The starting design is a 92-residue helical minibinder directed at a lipocalin-like domain-containing protein from the Bacteroidota/Chlorobiota group.

Target: MRTVTTCLILLCCLAPGSASGQLPATPLEGSWRLVSQLIIYPDTTIDRGSTLNPSFKILNSTHFAFGRMAADEEEGVYAGGGRYTYDGTHYTEYIEYHSSAPLVGTSITFDVRLEGNRWYHSGQIGDFRLEEVWERITPEWPW

Starting design: YRLLRRYFPDDSPPGRAFRSLAAEAERFFRASYGDDPEMRARFDAFLERYEALYVRDYRRYKRDRGDGSDEAFFAAFEQRALSAFVDHFLGL

Predicted structure:
Amino acid sequence: MRTVTTCLILLCCLAPGSASGQLPATPLEGSWRLVSQLIIYPDTTIDRGSTLNPSFKILNSTHFAFGRMAADEEEGVYAGGGRYTYDGTHYTEYIEYHSSAPLVGTSITFDVRLEGNRWYHSGQIGDFRLEEVWERITPEWPW
Amino acid sequence: YRLLRRYFPDDSPPGRAFRSLAAEAERFFRASYGDDPEMRARFDAFLERYEALYVRDYRRYKRDRGDGSDEAFFAAFEQRALSAFVDHFLGL
């Protein structure tokens, strides 16, 4: 006689060794390498494919920055940066610095999809659609 | 097209290929900038520079008798030029 209800509250304190208190504030934080870039006009698609120079983008909790050598050697460096927002679906870049001066002070919003180590974003920019794929760079990345 | 015409007749394959590329780039430029005079000057300079590169590179390609066809050269140059257009005018 007498039912004893044992309430077993198992607190699994899973404390894997976190790096010294720095976790990504958003899923977009980190370093990324450009895998593909499509510029899609109504009648023509510019596929940048494997002919792009190596490109990277770096995000912290507030800012983005990116850079690469221009497609031809006579044009030098292509780079830009600024603040960003991300709400889990929409990613907006506010261009504060850019190798192309007319872009400074502009902004653009993309639809974002993250799958594993891949970042897919797309958006309409005036008369063309941009589609990009980025891959996360880790310390063990084979450069 | 003054430099292009010095080396290639307008109706030649290399002449037609560059003019087709330039017309396509012009269309993309106008879609982005309309008749903006400062951007027009930059685009005209861009095309003049790529005309010179085209003449130099096509003549080098033909002199060296690469195993590739002329069509392979035209496609590769187009990819290069449009990639540079994206860098300079689209900011991508």
């Amino acid at each position: 006689m007498r039912t004893v209800t044992t309430c077993l509250i198992l607190l699994c304190c899973l404390a894997p060794g976190s790096a010294s208190g720095q976790l990504p504030a958003t899923p977009l934080e980190g370093s990324w390498r450009l895998v593909s870039q499509l510029i899609i006009y109504p009648d023509t698609t510019i596929d940048r494919g494997s002919t792009l120079n190596p490109s990277f983008k770096i995000l912290n909790s507030t800012h983005f920055a990116f850079g690469r050598m221009a497609a031809d050697e006579e044009e030098g460096v292509y780079a830009g940066g600024g603040r960003y927002t991300y709400d889990g679906t929409h990613y907006t870049e506010y261009i504060e610095y850019h190798s192309s001066a007319p872009l400074v002070g502009t902004s653009i919003t993309f639809d974002v999809r993250l799958e594993g180590n891949r970042w897919y974003h797309s958006g309409q920019i005036g008369d063309f659609r941009l589609e990009e794929v980025w891959e996360r760079i880790t310390p063990e990345w084979p450069w | 097209y003054r430099l292009l015409r010095r080396y290639f007749p307008d109706d030649s394959p290399p002449g037609r290929a560059f003019r087709s590329l330039a017309a396509e780039a012009e269309r993309f430029f106008r879609a982005s900038y309309g008749d903006d005079p400062e951007m027009r000057a930059r685009f005209d300079a861009f095309l003049e520079r790529y005309e010179a590169l085209y003449v130099r590179d096509y003549r080098r390609y033909k002199r060296d008798r690469g195993d590739g066809s002329d069509e392979a050269f035209f496609a590769a140059f187009e990819q290069r030029a449009l990639s540079a257009f994206v860098d300079h005018f689209l900011g991508l």

The binder's helix 4 lies along the target's I46, R48 and T51, with binder D87 forming salt bridges to target R48 and R68. Its last residue, L92, rests against target F128 and L130. Helix 2 covers the target's Y41 and T44, while helix 3 reaches its acidic D72 and E75. All structures here are models, and the effects on binding are computed estimates that no experiment has tested.

## Step 1: Aromatics and arginines

With F18W, F28R, H88R and L92F, predicted affinity is essentially unchanged, and the starting design remains the current lead. F92 extends the terminal residue's nonpolar contacts to target I108 and I125. However, R28 gives up target T44 and I46, and R88 loses the hydrogen bond to target E75. Gains and losses may cancel. Position 18 stays off the interface.

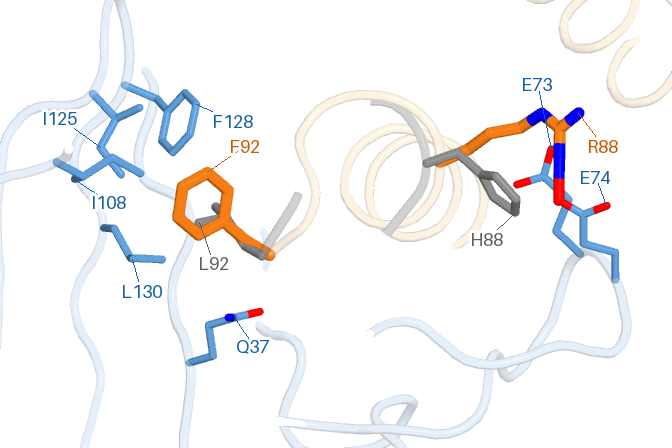
L92F and H88R near target E74, I108, I125, F128 and L130, with old side chains gray, new ones orange and target residues blue. The close-ups each come from a single predicted structure, whose polar contacts are dashed; the text follows the consensus of the predictions, so the two can differ.

## Step 2: Helices 2, 3 and 4

A31Q, R42P, L53S and D87W make predicted affinity much lower. The variant cannot be placed reliably on the target, so explanations rest on the old contacts. Tryptophan cannot replace D87's salt bridges to target R48 and R68, and proline may disrupt helix 3.

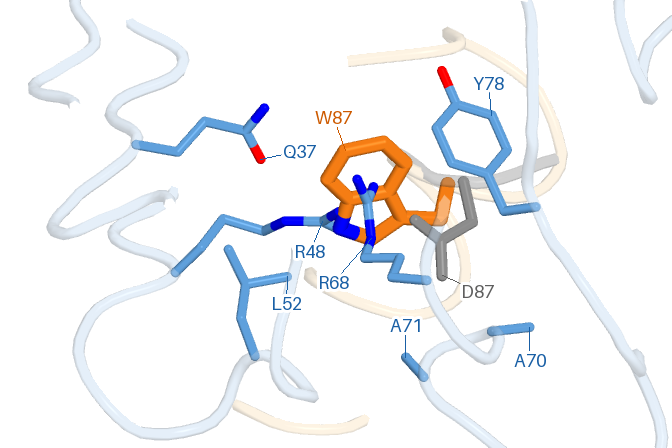
D87W laid onto the earlier pose, beside target R48, R68, A71 and Y78.

## Step 3: Polar positions and the tail

The variant with E24N, R27Q, Y50D and L92I is expected to be a much weaker binder. Its binding mode is uncertain. Y50 had hydrogen-bonded to target D72, which an aspartate would probably repel. The edits also alter E24, the partner of target T44, and reshape the terminal side chain.

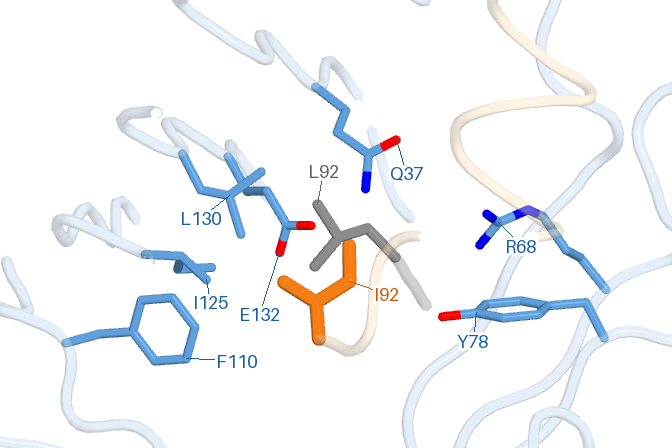
L92I laid onto the earlier pose, among target Q37, R68, Y78, I125 and L130.

## Step 4: The C-terminal end

Predicted affinity is higher with F89I and L92Y, and both enter the current lead. Y92 keeps backbone hydrogen bonds to target Q37 and R68, loses the one to Y78, and spreads from the target's F128 and L130 onto L103, I108 and I125. The larger ring probably covers this hydrophobic patch better. Neither residue at 89 touches the target consistently, though an indirect contribution is possible.

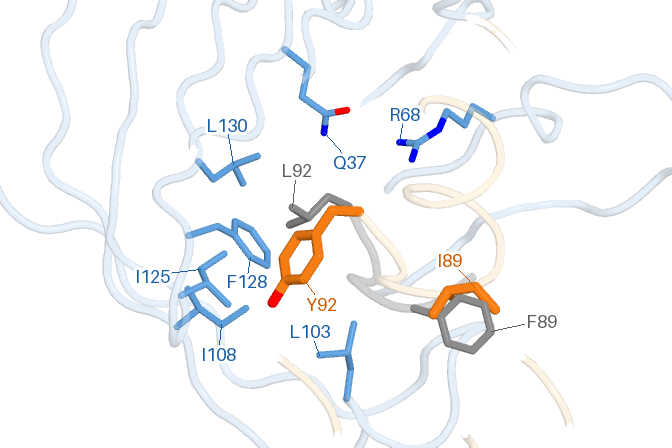
L92Y and F89I with target Q37, R68, L103, I108, I125, F128 and L130.

## Step 5: Nonpolar residues of helix 2

A25I and F28L give what is expected to be a stronger binder, which becomes the current lead. L28 retains target Y41 and T44 but lets go of I46, and binder S32 gains a hydrogen bond to target Y41. The smaller leucine may let helix 2 settle more favorably. I25 makes no lasting target contact, so any effect it has is probably indirect.

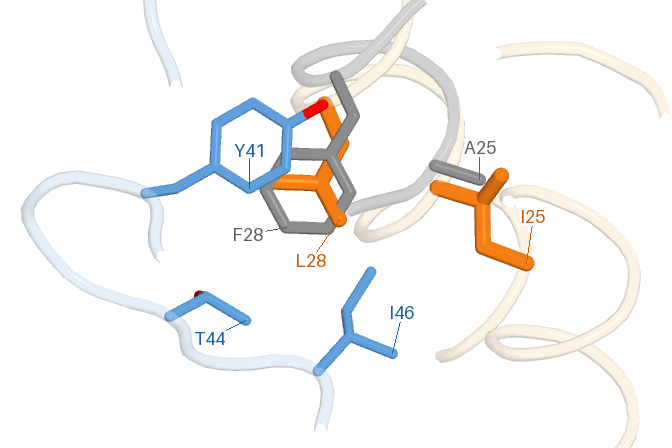
F28L and A25I near target Y41, T44 and I46.

## Step 6: Bulk and charge

Under L28W, A31R, D87K and Y92E, predicted affinity is far lower. No dependable complex emerges. K87 would put a positive charge where aspartate paired with target R48 and R68, and E92 would bring a carboxylate to the hydrophobic patch. Either could be costly, as could the added bulk beside target Y41.

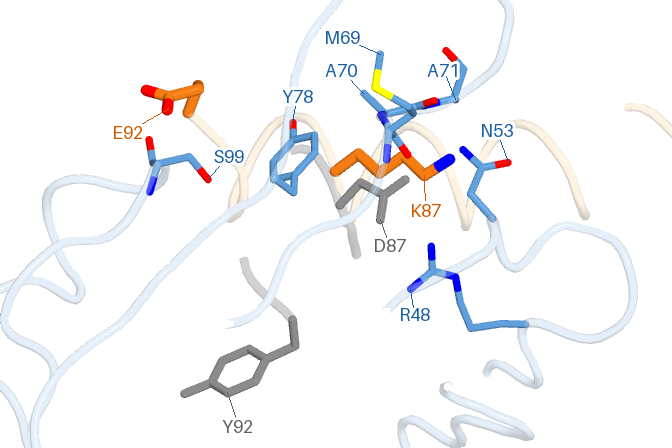
Y92E and D87K laid onto the earlier pose, near target R48, A70, A71 and Y78.

## Step 7: Across helices 3 and 4

Y50Q, R59L, S69D and Q79H yield a higher predicted affinity, and all are carried into the current lead. Y50 had by now drifted out of steady contact, whereas Q50 hydrogen-bonds to target D72. H79 keeps glutamine's contacts with target T51 and the D47 backbone, and adds a hydrogen bond to the target's R48 backbone. Binder R80 and A84 also come to rest on target A71 and D72, respectively, and binder R42 on target P102. These additions plausibly explain the gain, as L59 and D69 stay off the interface.

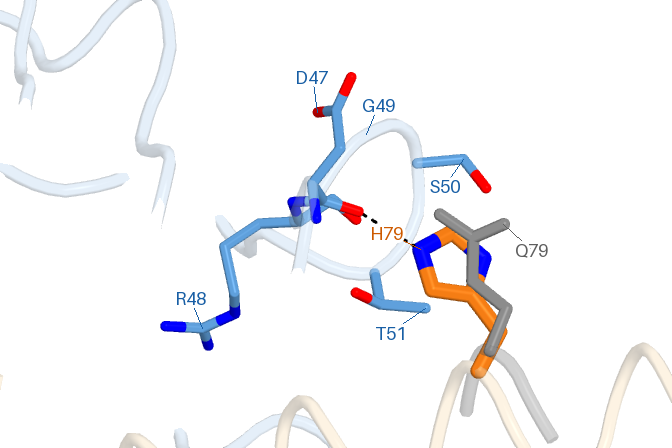
Q79H beside target D47, R48, G49, S50 and T51.

## Step 8: Position 28 and helix 4

L28F, H79R, A84S and H88K are expected to make a weaker binder. F28 recovers target I46, but R79 forfeits the hydrogen bonds to the target backbone. S84, K88 and the unedited Q50 all lose hold of target D72. A new salt bridge from binder R49 to target E74 apparently does not compensate.

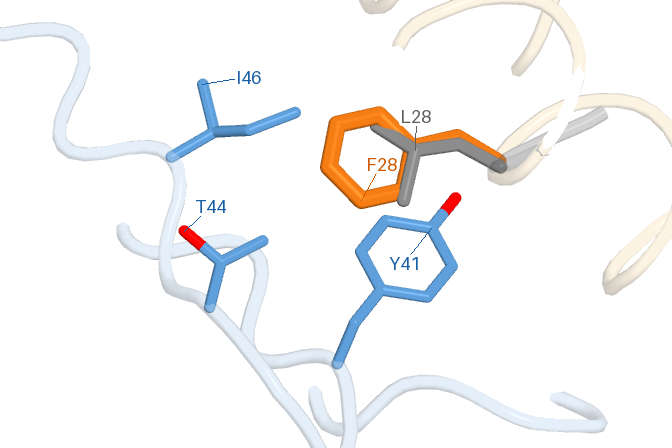
L28F against target Y41, T44 and I46.

## Step 9: Helix 2 and the C-terminal region

For A31K, V86I, H88T and Y92S, predicted affinity is much lower. Modeling finds no convincing placement. Serine would leave the patch beneath Y92 largely uncovered, isoleucine might crowd V86's seat among target I39, I46 and R48, and threonine may not reach H88's acidic partners.

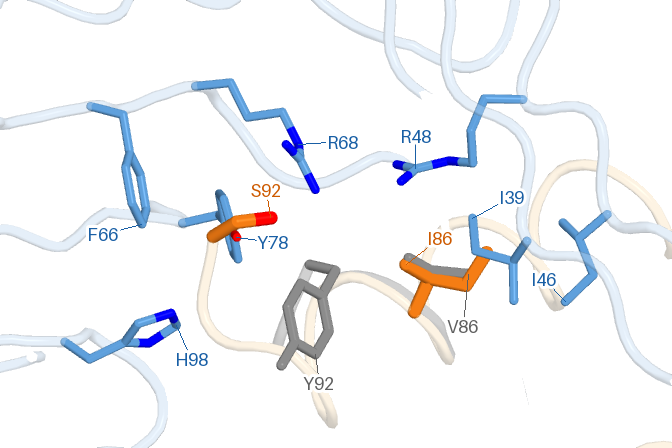
Y92S and V86I laid onto the earlier pose, near target I39, I46, R48, R68 and Y78.

## Step 10: Moving a positive charge

L28K with R49I is expected to be a far weaker binder. I49 touches target E74 but cannot form arginine's salt bridges to target D72 and E75. K28 keeps only target Y41, and hydrogen bonds from binder S32 and H79 also disappear. Since the variant carrying R28 held its ground in step 1, the lost salt bridges are the likelier cause.

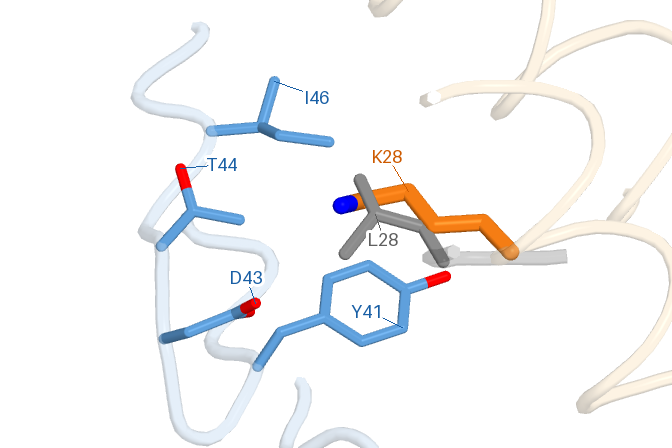
L28K near target Y41, D43, T44 and I46.

## Step 11: Positions 31 and 53

A31K and L53F leave predicted affinity about the same, and neither is kept. K31 touches target Y41 and D127 as alanine did, while F53 rests more fully against target D72 and E74. Offsetting this, binder S32 loses its hydrogen bond and binder R49 its bridge to target D72. Lysine seems tolerable at 31, suggesting that the loss in step 9 involved the other edits.

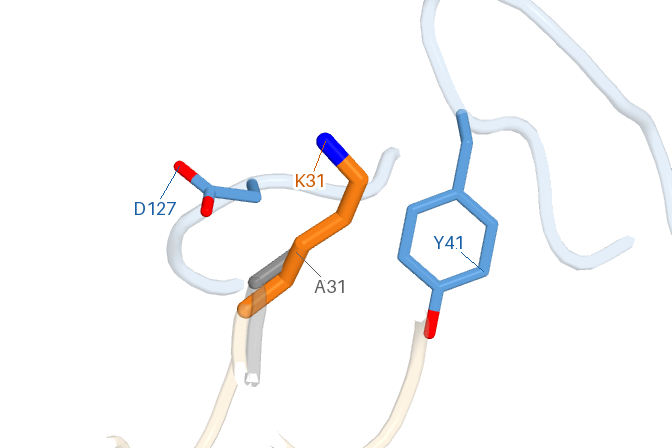
A31K with target Y41 and D127.

## Step 12: Polar residues of helix 4

Predicted affinity is much lower after H79F and D87A. The model cannot settle on a binding mode. Phenylalanine lacks the ring nitrogens that let H79 bond to the target's D47 and R48 backbone, and alanine lacks D87's charge, so both edits remove likely polar anchors.

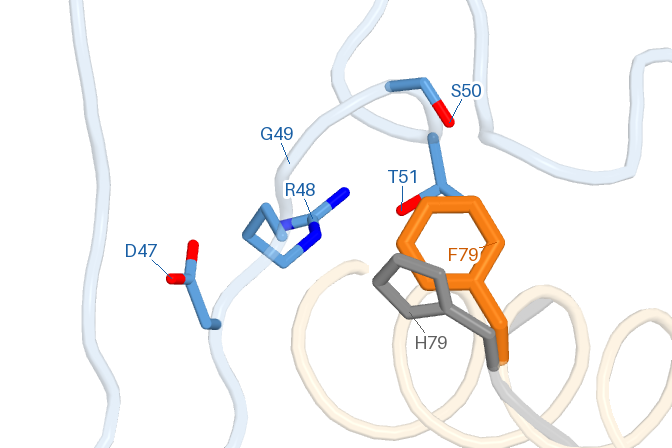
H79F laid onto the earlier pose, beside target D47, R48 and T51.

## Step 13: Positions 32 and 82

S32L and L82Y produce an expected weaker binder. L32 cannot keep serine's hydrogen bond to target Y41 and only grazes target G126 and F128. Y82 meets target I46 just as leucine did, so the extra bulk brings no evident benefit.

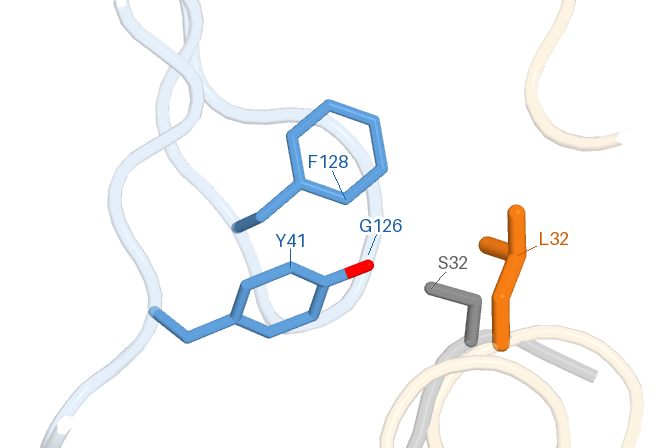
S32L near target Y41, G126 and F128.

## Step 14: Neighbors on helix 4

With H79N and R80D, predicted affinity is lower. N79 loses the hydrogen bonds to the target backbone, perhaps because it is shorter. D80 largely withdraws from target A71 and D72, and binder Q50 and A84 also lose D72. Reversing the charge beside this acidic loop may push it away.

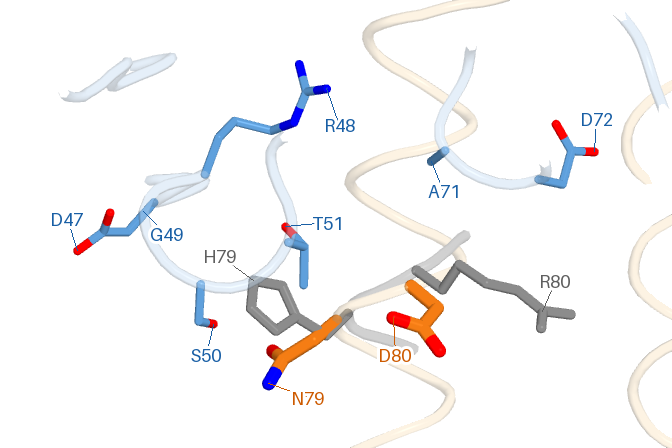
H79N and R80D with target D47, R48, T51, A71 and D72.

## Step 15: The charged network

R56Q, S83T, D87A and I89V are expected to give a much weaker binder. A87 loses the salt bridges to target R48 and R68, and Q56 loses the one to target E74. T83 still bonds to target T51 but no longer to R48, and V89 stays clear of the target. The target's R48 is thus stripped of polar partners, which probably matters.

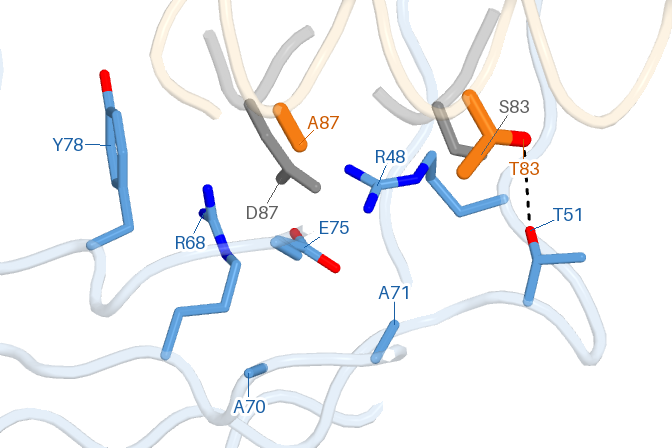
D87A and S83T near target R48, T51, R68, A70 and A71.

## Step 16: Two arginines and the end of helix 4

The combination of R42F, R49N, H88N and L90Y has a far lower predicted affinity. The binder shifts on the target. N49 loses the bridges to target D72 and E75, and N88 turns from those residues toward target Y78 and S100. F42 adds contact with target S100, and Y90 with target I125, but these apparently cannot replace the charged pairs.

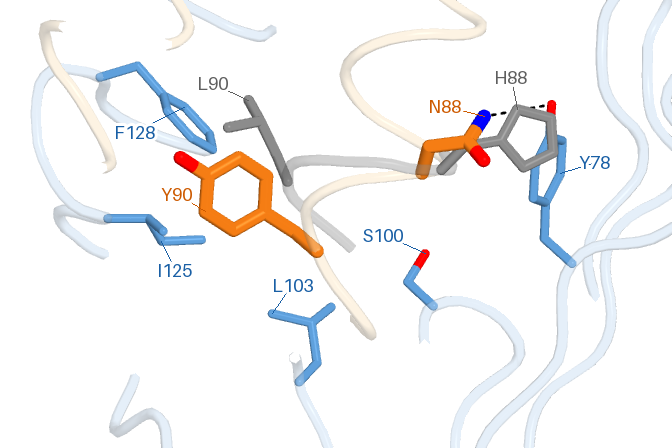
L90Y and H88N, with the old binder laid onto the new pose, near target Y78, S100, I125 and F128.

## Step 17: Hydrophobic positions and residue 38

E38S, L82K, V86A and Y92R result in a lower predicted affinity. A86 no longer reaches target I39 or I46. R92 preserves backbone bonds to target Q37 and R68 and much of the nonpolar contact, but loses target I108 and Y78. K82 still touches target I46, and position 38 was marginal already. Thinner hydrophobic coverage is a plausible cause.

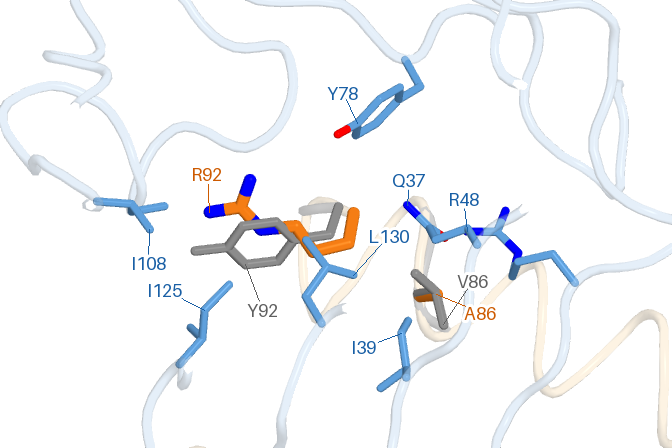
Y92R and V86A among target Q37, I39, R48, I108, I125 and L130.

## Step 18: Positions 88 and 91

The design bearing H88E and G91P is expected to be a much weaker binder. E88 loses the hydrogen bond to target D72 and sits near the like charge of target E75. P91 loses glycine's backbone bonds to target Y78 and H98, probably because proline has no amide hydrogen and restricts the chain's shape.

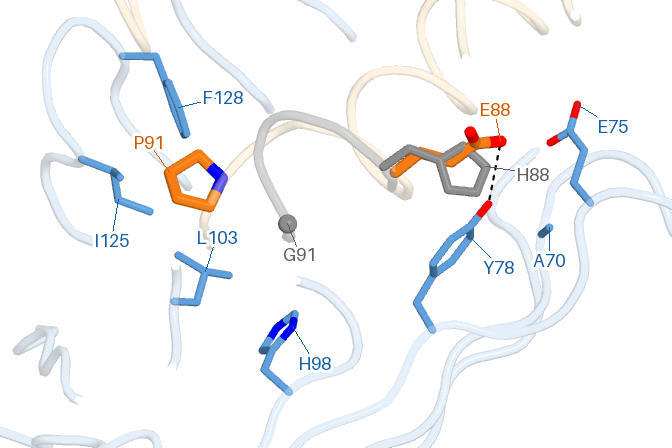
H88E and G91P near target E75, Y78, H98, L103 and I125.

## What the target favors

The best design is the lead from step 7, carrying A25I, F28L, Y50Q, R59L, S69D, Q79H, F89I and L92Y. Its interface is modeled with confidence, and its predicted affinity is far higher than that of the starting design.

Final design: YRLLRRYFPDDSPPGRAFRSLAAEIERLFRASYGDDPEMRARFDAFLERQEALYVRDYLRYKRDRGDGDDEAFFAAFEHRALSAFVDHILGY

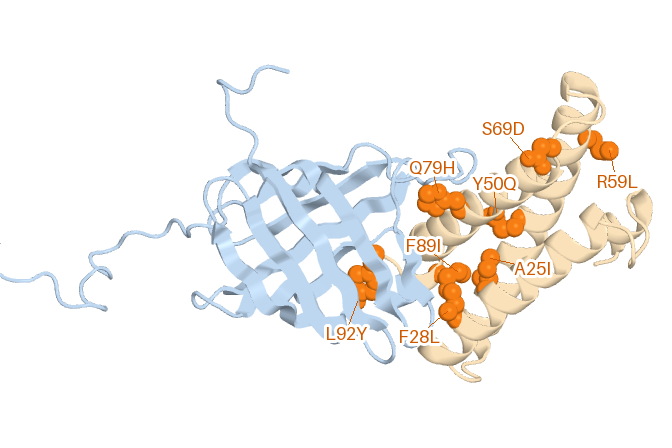
The final complex, with the target pale blue, the binder pale orange and side chains that differ from the start as orange spheres.

Because edits always came in groups, the role of each binder position is an inference. The predictions favor aspartate at 87, facing target R48 and R68; every variant without it fared much worse. They favor a flexible glycine at 91 and a large aromatic at 92, with tyrosine covering target I108, I125, F128 and L130. Histidine at 79 and serine at 83 supply hydrogen bonds around target R48, while L82 and V86 cover target I46.

Toward the target's acidic D72, E74 and E75, the predictions favor positive charges and hydrogen-bond donors: R49, Q50, R56, R80 and H88. On helix 2, they favor a medium-sized nonpolar residue at 28 and serine at 32, both against target Y41. They argue against carboxylates facing the acidic loop, small or charged residues at 92, and trading salt bridges or backbone hydrogen bonds for added bulk.